A tryptophan in a loop of the target, a carboxypeptidase regulatory-like domain-containing protein, is the landmark of this site, which also includes a leucine, a valine and a glutamine on strands. The binder is an antibody Fv, with VH and VL each numbered sequentially. Every structure and binding outcome here is a computer prediction, and none comes from an experiment.

Target: MSSCRLSGVVRDPSGSPVRSALVVLLPTGVGTVTGVGGEFALHLPPGRFRLQVQAAGYKWEESEELHLSRGAVVRQEIVLTPRHPAANLRPWRERLGPRASLR

Starting design: VH: EVKLVESEGGLVQPGSSMKFSCTASGFTFSKHDMAWVRQVPGKGLEWVANINKDGSKTDYLDSLKSRFIISRDNAKNILYLQMSSLKSEDTATYYCARQSRPKPIDYWGQGTTLTVSS VL: DIVMTQSQKFMSTSVGDRVSVTCKASQNVYFYLAWYQQKPGQSPKALIYSAIIRESGVPDRFTGSGSGTDFTLTINNVQSEDLAYFCQQLLRPPYTFGGGTKLEIK

The two are predicted to dock like this:
């Protein structure tokens, strides 16, 4: 019986969506693939998990441990860094400029 | 620019031993896991063994574990496969391969052929 | 051991066609699946990892799909150099391969 929902969006550093990214729950290996807007959603049992996220041309990422209680609804925003930074990454710098002010 | 070059193969009799080497260039060898894969005519590809980047962990196909030893020399950028008690079913083309988890084999050598025949 | 089955050993096709190469695992391997291409007289080359992620430099006419036990490599616009395809599970040792699927271009 599934009692938790985990959803989110995968973006590059400029804030653009990363489609066709693989989002995998560790240690189980259950996963899903992001849509056109970088969105994903998973239904899962309560427990402790990590997200591993991969996409072509990006460094893969692994999240902090998530602890999902029964009935939890959690959203995650994931940023993937390109293996070879693209020349068009300037917008994320402008959006994320004063990083301390976003906290 | 990544290059993996296996040593020359050969024809040997059953019961013989043989050692393949694979010289790596074009990448930092000591930062990558490595593997041996063989290709048997009519049976396709068979994973033989892998070794992690510092050589501290090895895995083998169970049927080969008692006879095959994978090793590496990170100072010389060489991967080895020591094969003993060879049998006719070990006849294959052996590929040196760079394997890093979670990614699979991303570069293969040109292959070297072992023929075990009485 | 996890057995990887490619049920079609040979497939006849023509340049420009769309073909699907299948691979079935005897156990759930989640997304731990890779696809390789091999031309005659050459060593294999990586195409797809994690079942769906194209390796660097691989054209988008190659698409990996599936998870768990059933996997497909879809090849759009088949070219004369598209010859043999192998799957490999990467969940746990022994990291077994499928038997391969050879395209025969007519």
């Amino acid at each position: 019986m599934s009692s938790c929902r985990l959803s989110g969006v995968v973006r590059d550093p400029s804030g653009s969506p990363v489609r066709s990214a693989l989002v995998v729950l560790l240690p189980t290996g259950v996963g899903t693939v992001t849509g056109v807007g970088g969105e994903f959603a998973l239904h899962l049992p309560p427990g402790r998990f990590r997200l591993q996220v991969q996409a072509a041309g990006y460094k893969w990422e692994e999240s902090e441990e998530l602890h999902l209680s029964r009935g939890a609804v959690v959203r995650q925003e994931i940023v993937l860094t390109p293996r070879h930074p693209a020349a068009n990454l300037r917008p994320w710098r402008e959006r994320l400029g004063p990083r301390a002010s976003l906290r | 620019e990544v290059k993996l070059v296996e040593s020359e193969g050969g024809l040997v009799q059953p019961g013989s031993s043989m050692k393949f080497s694979c010289t790596a260039s074009g990448f930092t060898f000591s930062k990558h896991d490595m593997a041996w894969v063989r290709q048997v005519p009519g049976k396709g590809l068979e994973w033989v063994a892998n070794i992690n980047k510092d050589g501290s962990k090895t895995d083998y196909l169970d049927s080969l574990k008692s006879r095959f030893i994978i090793s590496r020399d990170n100072a010389k950028n060489i991967l080895y496969l020591q094969m003993s008690s060879l049998k006719s079913e070990d006849t294959a083309t052996y590929y040196c391969a760079r394997q890093s988890r979670p990614k699979p084999i991303d570069y293969w050598g040109q292959g070297t052929t072992l023929t075990v025949s009485s | 051991d996890i057995v990887m089955t490619q049920s079609q050993k040979f497939m006849s096709t023509s340049v420009g066609d769309r073909v699907s190469v299948t691979c079935k695992a005897s156990q759930n391997v989640y997304f731990y699946l890779a696809w390789y291409q091999q031309k005659p007289g050459q060593s294999p080359k990586a195409l797809i990892y994690s079942a769906i992620i194209r390796e660097s430099g691989v054209p988008d006419r190659f698409t990996g799909s599936g998870s768990g036990t059933d996997f497909t490599l879809t090849i759009n616009n088949v070219q004369s150099e598209d010859l043999a395809y192998f799957c490999q599970q990467l969940l746990r040792p022994p990291y077994t391969f499928g038997g391969g699927t050879k395209l025969e271009i007519k």

Each candidate is made from the running best, initially the starting design, and only improvements carry forward.

## Candidate 1: VL 30

The first mutation is Y to F at position 30 of VL, in CDR-L1. The tyrosine lies against target T28 and G29 and hydrogen-bonds to the T28 backbone. The thing to know about this mutation is that it weakens the predicted interaction. The binder shifts and F30 touches only G29, suggesting that the hydroxyl helps hold the starting arrangement.

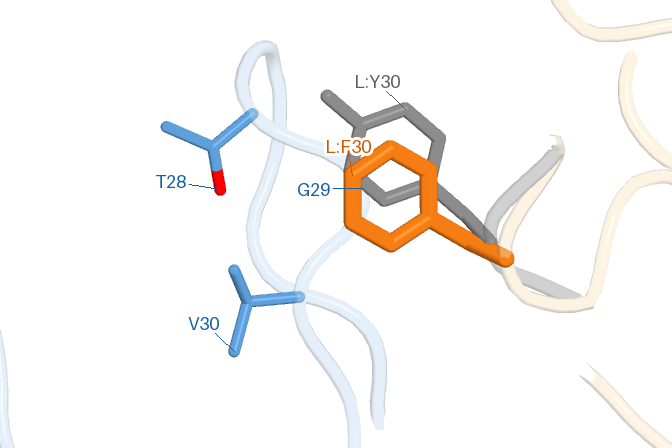
Y to F at VL position 30, with the old side chain gray, the new one orange, and target T28, G29 and V30 blue. These views use one predicted model apiece and draw its polar contacts as dashes; only those that persist from model to model count as bonds in the text.

## Candidate 2: VL 53

Next is I to F at position 53 of VL, in CDR-L2, where isoleucine rests on target A55 and A56. In this binder, the mutation sharply reduces predicted binding. No reliable pose emerges, perhaps because the ring is too bulky here.

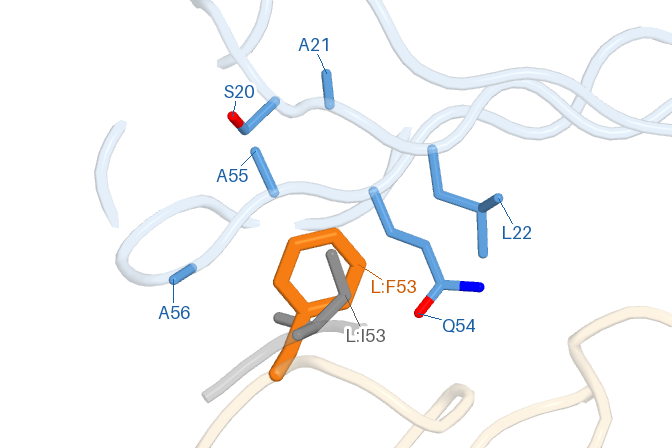
I to F at VL position 53, beside target L22, Q54, A55 and A56.

## Candidate 3: VL 30

Y to A at position 30 of VL removes both the ring and the hydroxyl that meet target T28 and G29. Bottom line on alanine: much poorer predicted binding. The binder cannot be placed with confidence. Since phenylalanine costs less, the ring itself probably contributes.

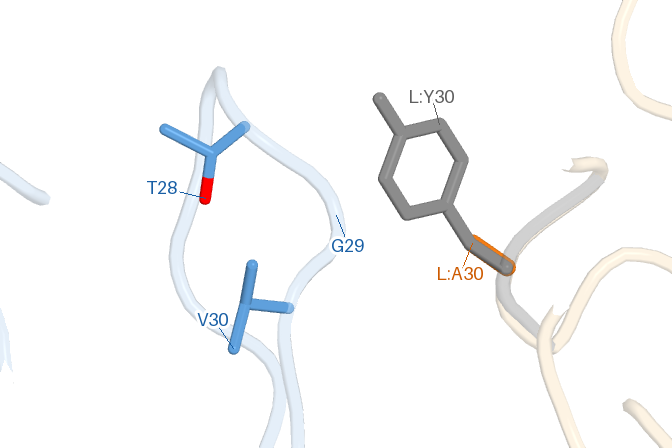
Y to A at VL position 30, overlaid on the earlier pose with target T28, G29 and V30.

## Candidate 4: VL 50

S to K at position 50 of VL replaces a CDR-L2 serine that hydrogen-bonds to target Q54. With lysine in place, the target is predicted to be engaged far worse than by the running best. The pose is uncertain, and a long, charged chain may not fit where serine does.

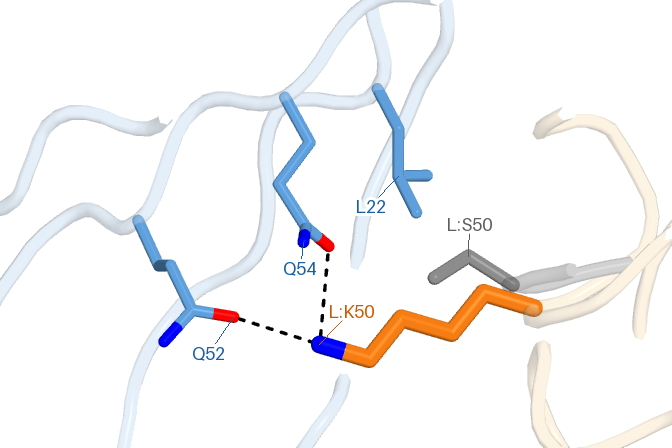
S to K at VL position 50, near target L22, Q52 and Q54.

## Candidate 5: VL 50

S to V at position 50 of VL swaps the same partner of target Q54 for a small, branched hydrophobe. What to know about valine is that it greatly weakens the modelled interaction. Again there is no dependable pose. Together with lysine, this suggests a need for both small size and hydrogen bonding.

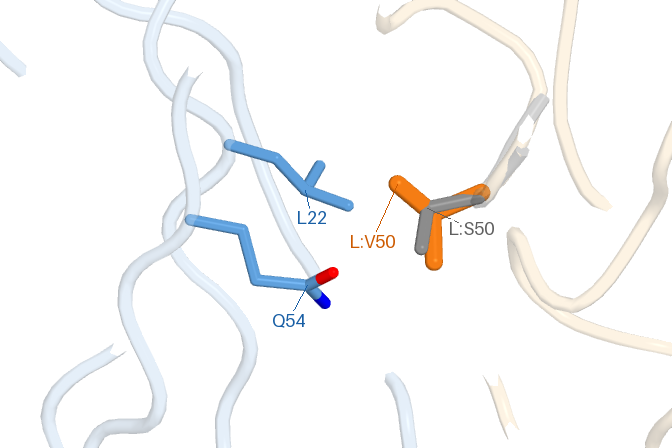
S to V at VL position 50, overlaid on the earlier pose with target L22 and Q54.

## Candidate 6: VL 31 and 53

This candidate pairs F to L at position 31 with I to E at position 53, both in VL. F31 contacts target L22 and G31, while I53 contacts target A55 and A56. In this binder, the pair strongly reduces predicted binding. The placement is unresolved. Losing a ring or putting charge against alanines could each be responsible.

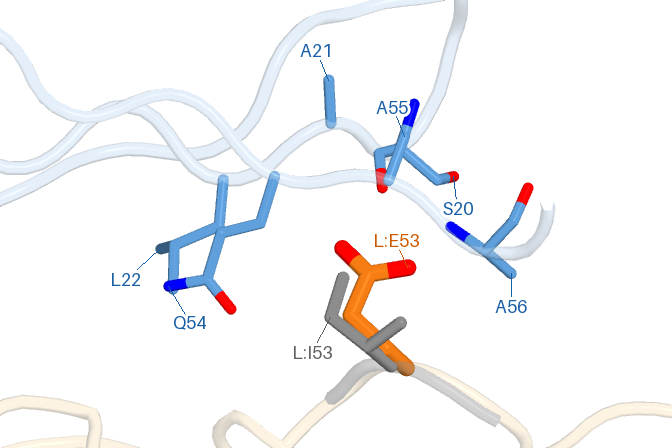
I to E at VL position 53, overlaid on the earlier pose with target L22, Q54, A55 and A56.

## Candidate 7: VH 104

P to H at position 104 of VH changes a CDR-H3 residue with no consistent target contact. Bottom line on histidine: improved predicted binding, so it joins the running best. H104 makes no lasting contact either, but the pose moves and VL I53 now also touches target Q54. Replacing proline may let the loop settle differently, though the contacts do not establish this.

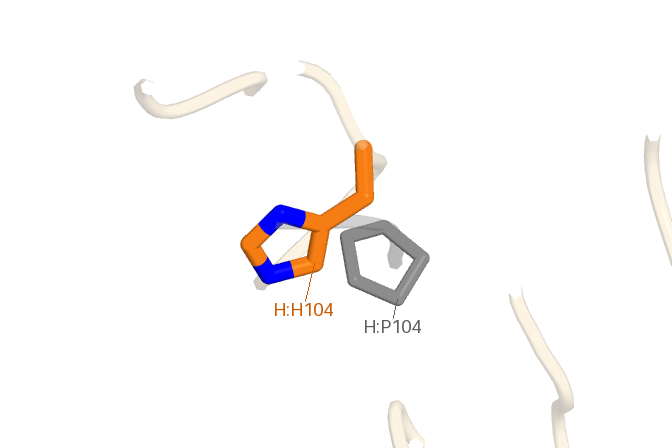
P to H at VH position 104, with no target residue near enough to draw.

## Candidate 8: VH 102

P to S at position 102 of VH alters a CDR-H3 proline now resting on target Q54 and W60, the landmark tryptophan. With serine in place, modelled engagement is better than in the running best, and the mutation is kept. S102 retains only W60, while VL F31 gains target V33. A more flexible loop may help VL seat itself.

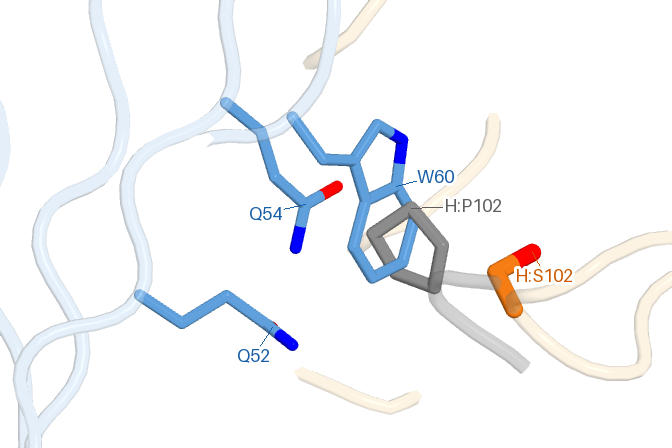
P to S at VH position 102, beside target Q52, Q54 and W60.

## Candidate 9: VH 101

R to E at position 101 of VH reverses a charge in CDR-H3. The arginine lies against target W60 and forms a salt bridge with target E62. The thing to know about this reversal is that it greatly weakens the predicted interaction. In a shifted pose, E101 touches and hydrogen-bonds to W60, but the bridge is gone. Acidic E62 probably calls for a positive partner.

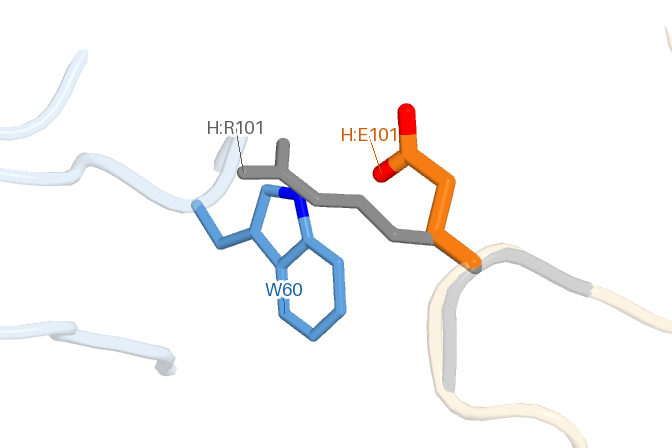
R to E at VH position 101, with the old binder overlaid on the new pose beside target W60.

## Candidate 10: VL 31

F to Q at position 31 of VL replaces the CDR-L1 ring covering target L22, G31 and V33. In this binder, glutamine cuts predicted binding severely. No trustworthy pose results, and a polar amide is likely a poor match for this nonpolar patch.

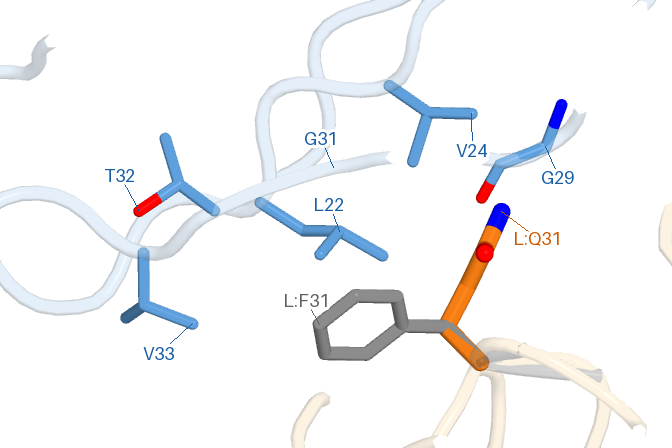
F to Q at VL position 31, overlaid on the earlier pose with target L22, G31 and V33.

## Candidate 11: VL 52

I to N at position 52 of VL changes a CDR-L2 residue that also sits on target L22 and V33. Bottom line on asparagine: far poorer computed binding. The binder's placement is uncertain. The side chains are similar in size, so lost hydrophobicity is the likely cause.

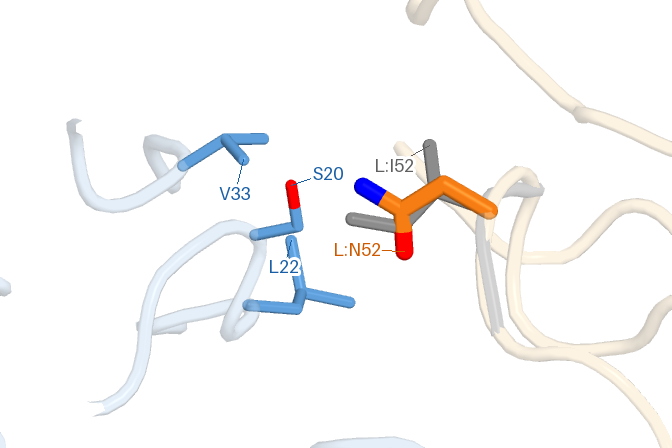
I to N at VL position 52, overlaid on the earlier pose with target S20, L22 and V33.

## Candidate 12: VL 32

Y to M at position 32 of VL replaces a CDR-L1 tyrosine that only grazes target V24, L26 and G29. With methionine in place, predicted engagement is worse than in the running best. M32 has no persistent contact, and so faint a difference explains little.

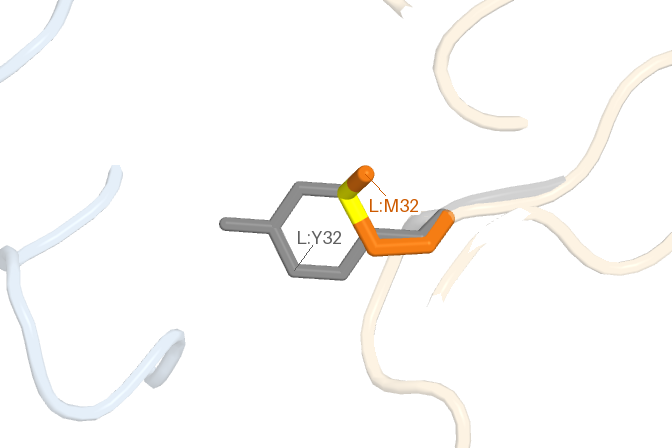
Y to M at VL position 32, with the old binder overlaid on the new pose and no target residue within drawing range.

## Candidate 13: VL 50 and 53

VL takes S to N at position 50 and I to M at position 53. S50 hydrogen-bonds to target Q54, and I53 touches target Q54, A55 and A56. What to know about this pair is that it greatly weakens the computed interaction.

The pose moves: N50 keeps the hydrogen bond, M53 loses A56, and both reach target L22. VL Y30 gains target T28, but VH R101 loses its bridge to target E62. The larger or longer side chains may displace the binder, though neither can be blamed alone.

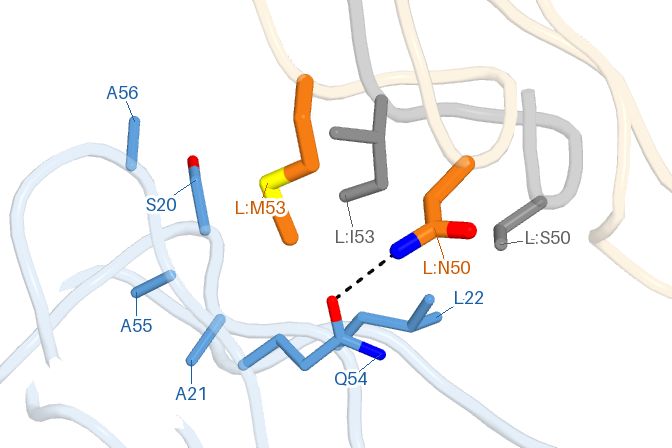
S to N at VL position 50 and I to M at VL position 53, near target L22, Q54, A55 and A56.

## Candidate 14: VL 30 and 32

Here VL takes Y to F at position 30 and Y to K at position 32. Y30 now rests on target G29 and V30, without its original hydrogen bond, and Y32 brushes target V24, L26 and G29. In this binder, the pair boosts predicted binding, and both mutations carry forward.

The binder shifts, F30 touches only G29, K32 has no stable contact, and VL F31 loses target V33. These contacts do not explain the gain. The hydroxyl at position 30 may have become dispensable since candidate 1, but neither mutation can be credited separately.

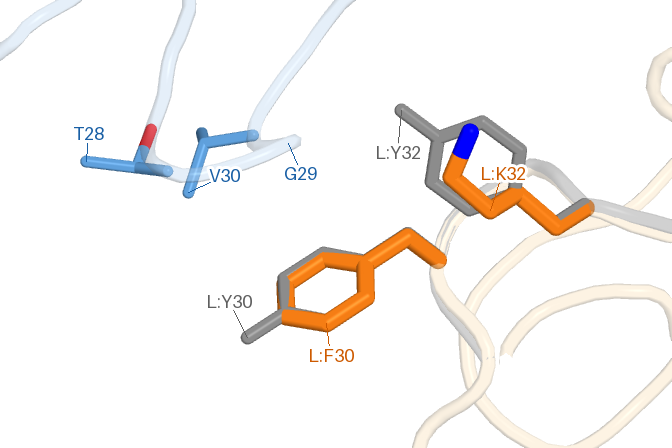
Y to F at VL position 30 and Y to K at VL position 32, with the old binder overlaid on the new pose near target T28, G29 and V30.

## Candidate 15: VL 53

I to F at position 53 of VL returns in the new background, where isoleucine contacts target Q54, A55 and A56. Bottom line on phenylalanine: much poorer predicted binding. F53 trades A56 for target L22 as the pose moves. VL F30 gains target T28, but VL I52 loses L22 and the VH R101 salt bridge breaks. The ring seems to push the binder out of position.

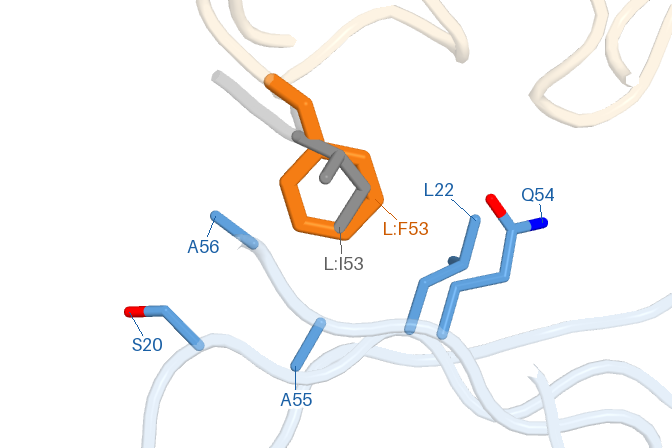
I to F at VL position 53, among target S20, L22, Q54, A55 and A56.

## Candidate 16: VH 104 and VL 30

H to Y at position 104 of VH accompanies F to Y at position 30 of VL. H104 has no regular target contact, and F30 touches target G29. With both mutations in place, the target is predicted to be engaged far worse than by the running best. In an altered pose, Y30 adds target V30 and Y104 finds no steady partner. The contacts offer no explanation, and either mutation could be responsible.

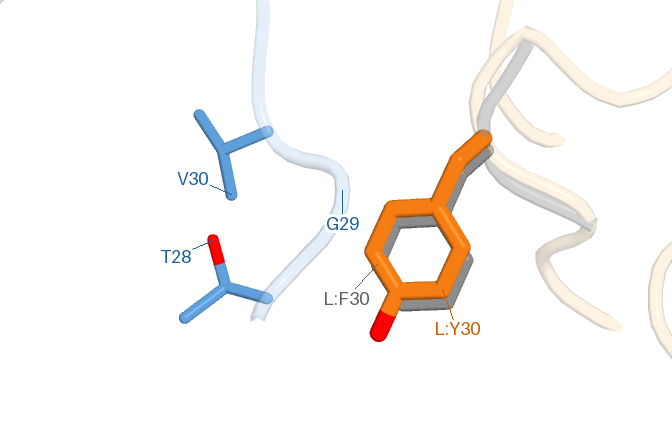
F to Y at VL position 30, with the old binder overlaid on the new pose near target T28, G29 and V30.

## What the predictions favor

Candidate 14 is the overall best, with predicted binding far better than at the start. It carries VH S102 and H104 with VL F30 and K32.

Final design: VH: EVKLVESEGGLVQPGSSMKFSCTASGFTFSKHDMAWVRQVPGKGLEWVANINKDGSKTDYLDSLKSRFIISRDNAKNILYLQMSSLKSEDTATYYCARQSRSKHIDYWGQGTTLTVSS VL: DIVMTQSQKFMSTSVGDRVSVTCKASQNVFFKLAWYQQKPGQSPKALIYSAIIRESGVPDRFTGSGSGTDFTLTINNVQSEDLAYFCQQLLRPPYTFGGGTKLEIK

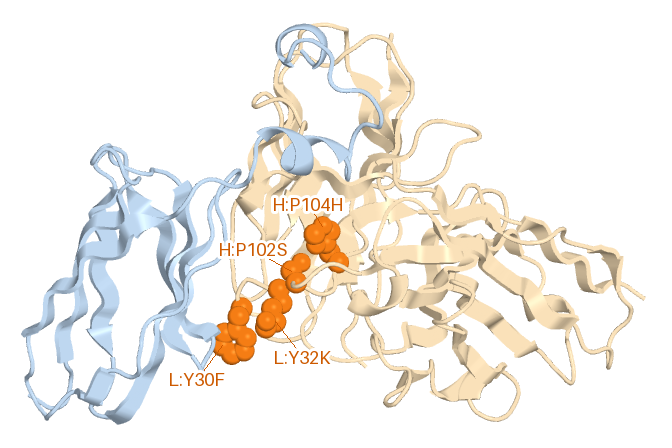
The final complex, with the target pale blue, the binder pale orange, and side chains that differ from the start as orange spheres.

In this confidently modelled interface, VL L47, V58 and P59 contact target W92, VL S56 hydrogen-bonds to the backbone of target N88, and VH Y107 touches target P91. No candidate tests these positions.

Among those tested, the predictions favor hydrophobic VL F31 and I52 over the target's L22, G31 and V33 patch, and an aromatic ring at VL 30 against target G29. They favor small, polar VL S50 for target Q54, and compact, aliphatic VL I53 on target A55 and A56. At target W60, they favor positively charged VH R101, which bridges to target E62, with serine and histidine replacing the prolines at VH 102 and 104. They disfavor polar residues on the hydrophobic patch, extra bulk at VL 50 or 53, loss of the ring at VL 30, and negative charge at VH 101.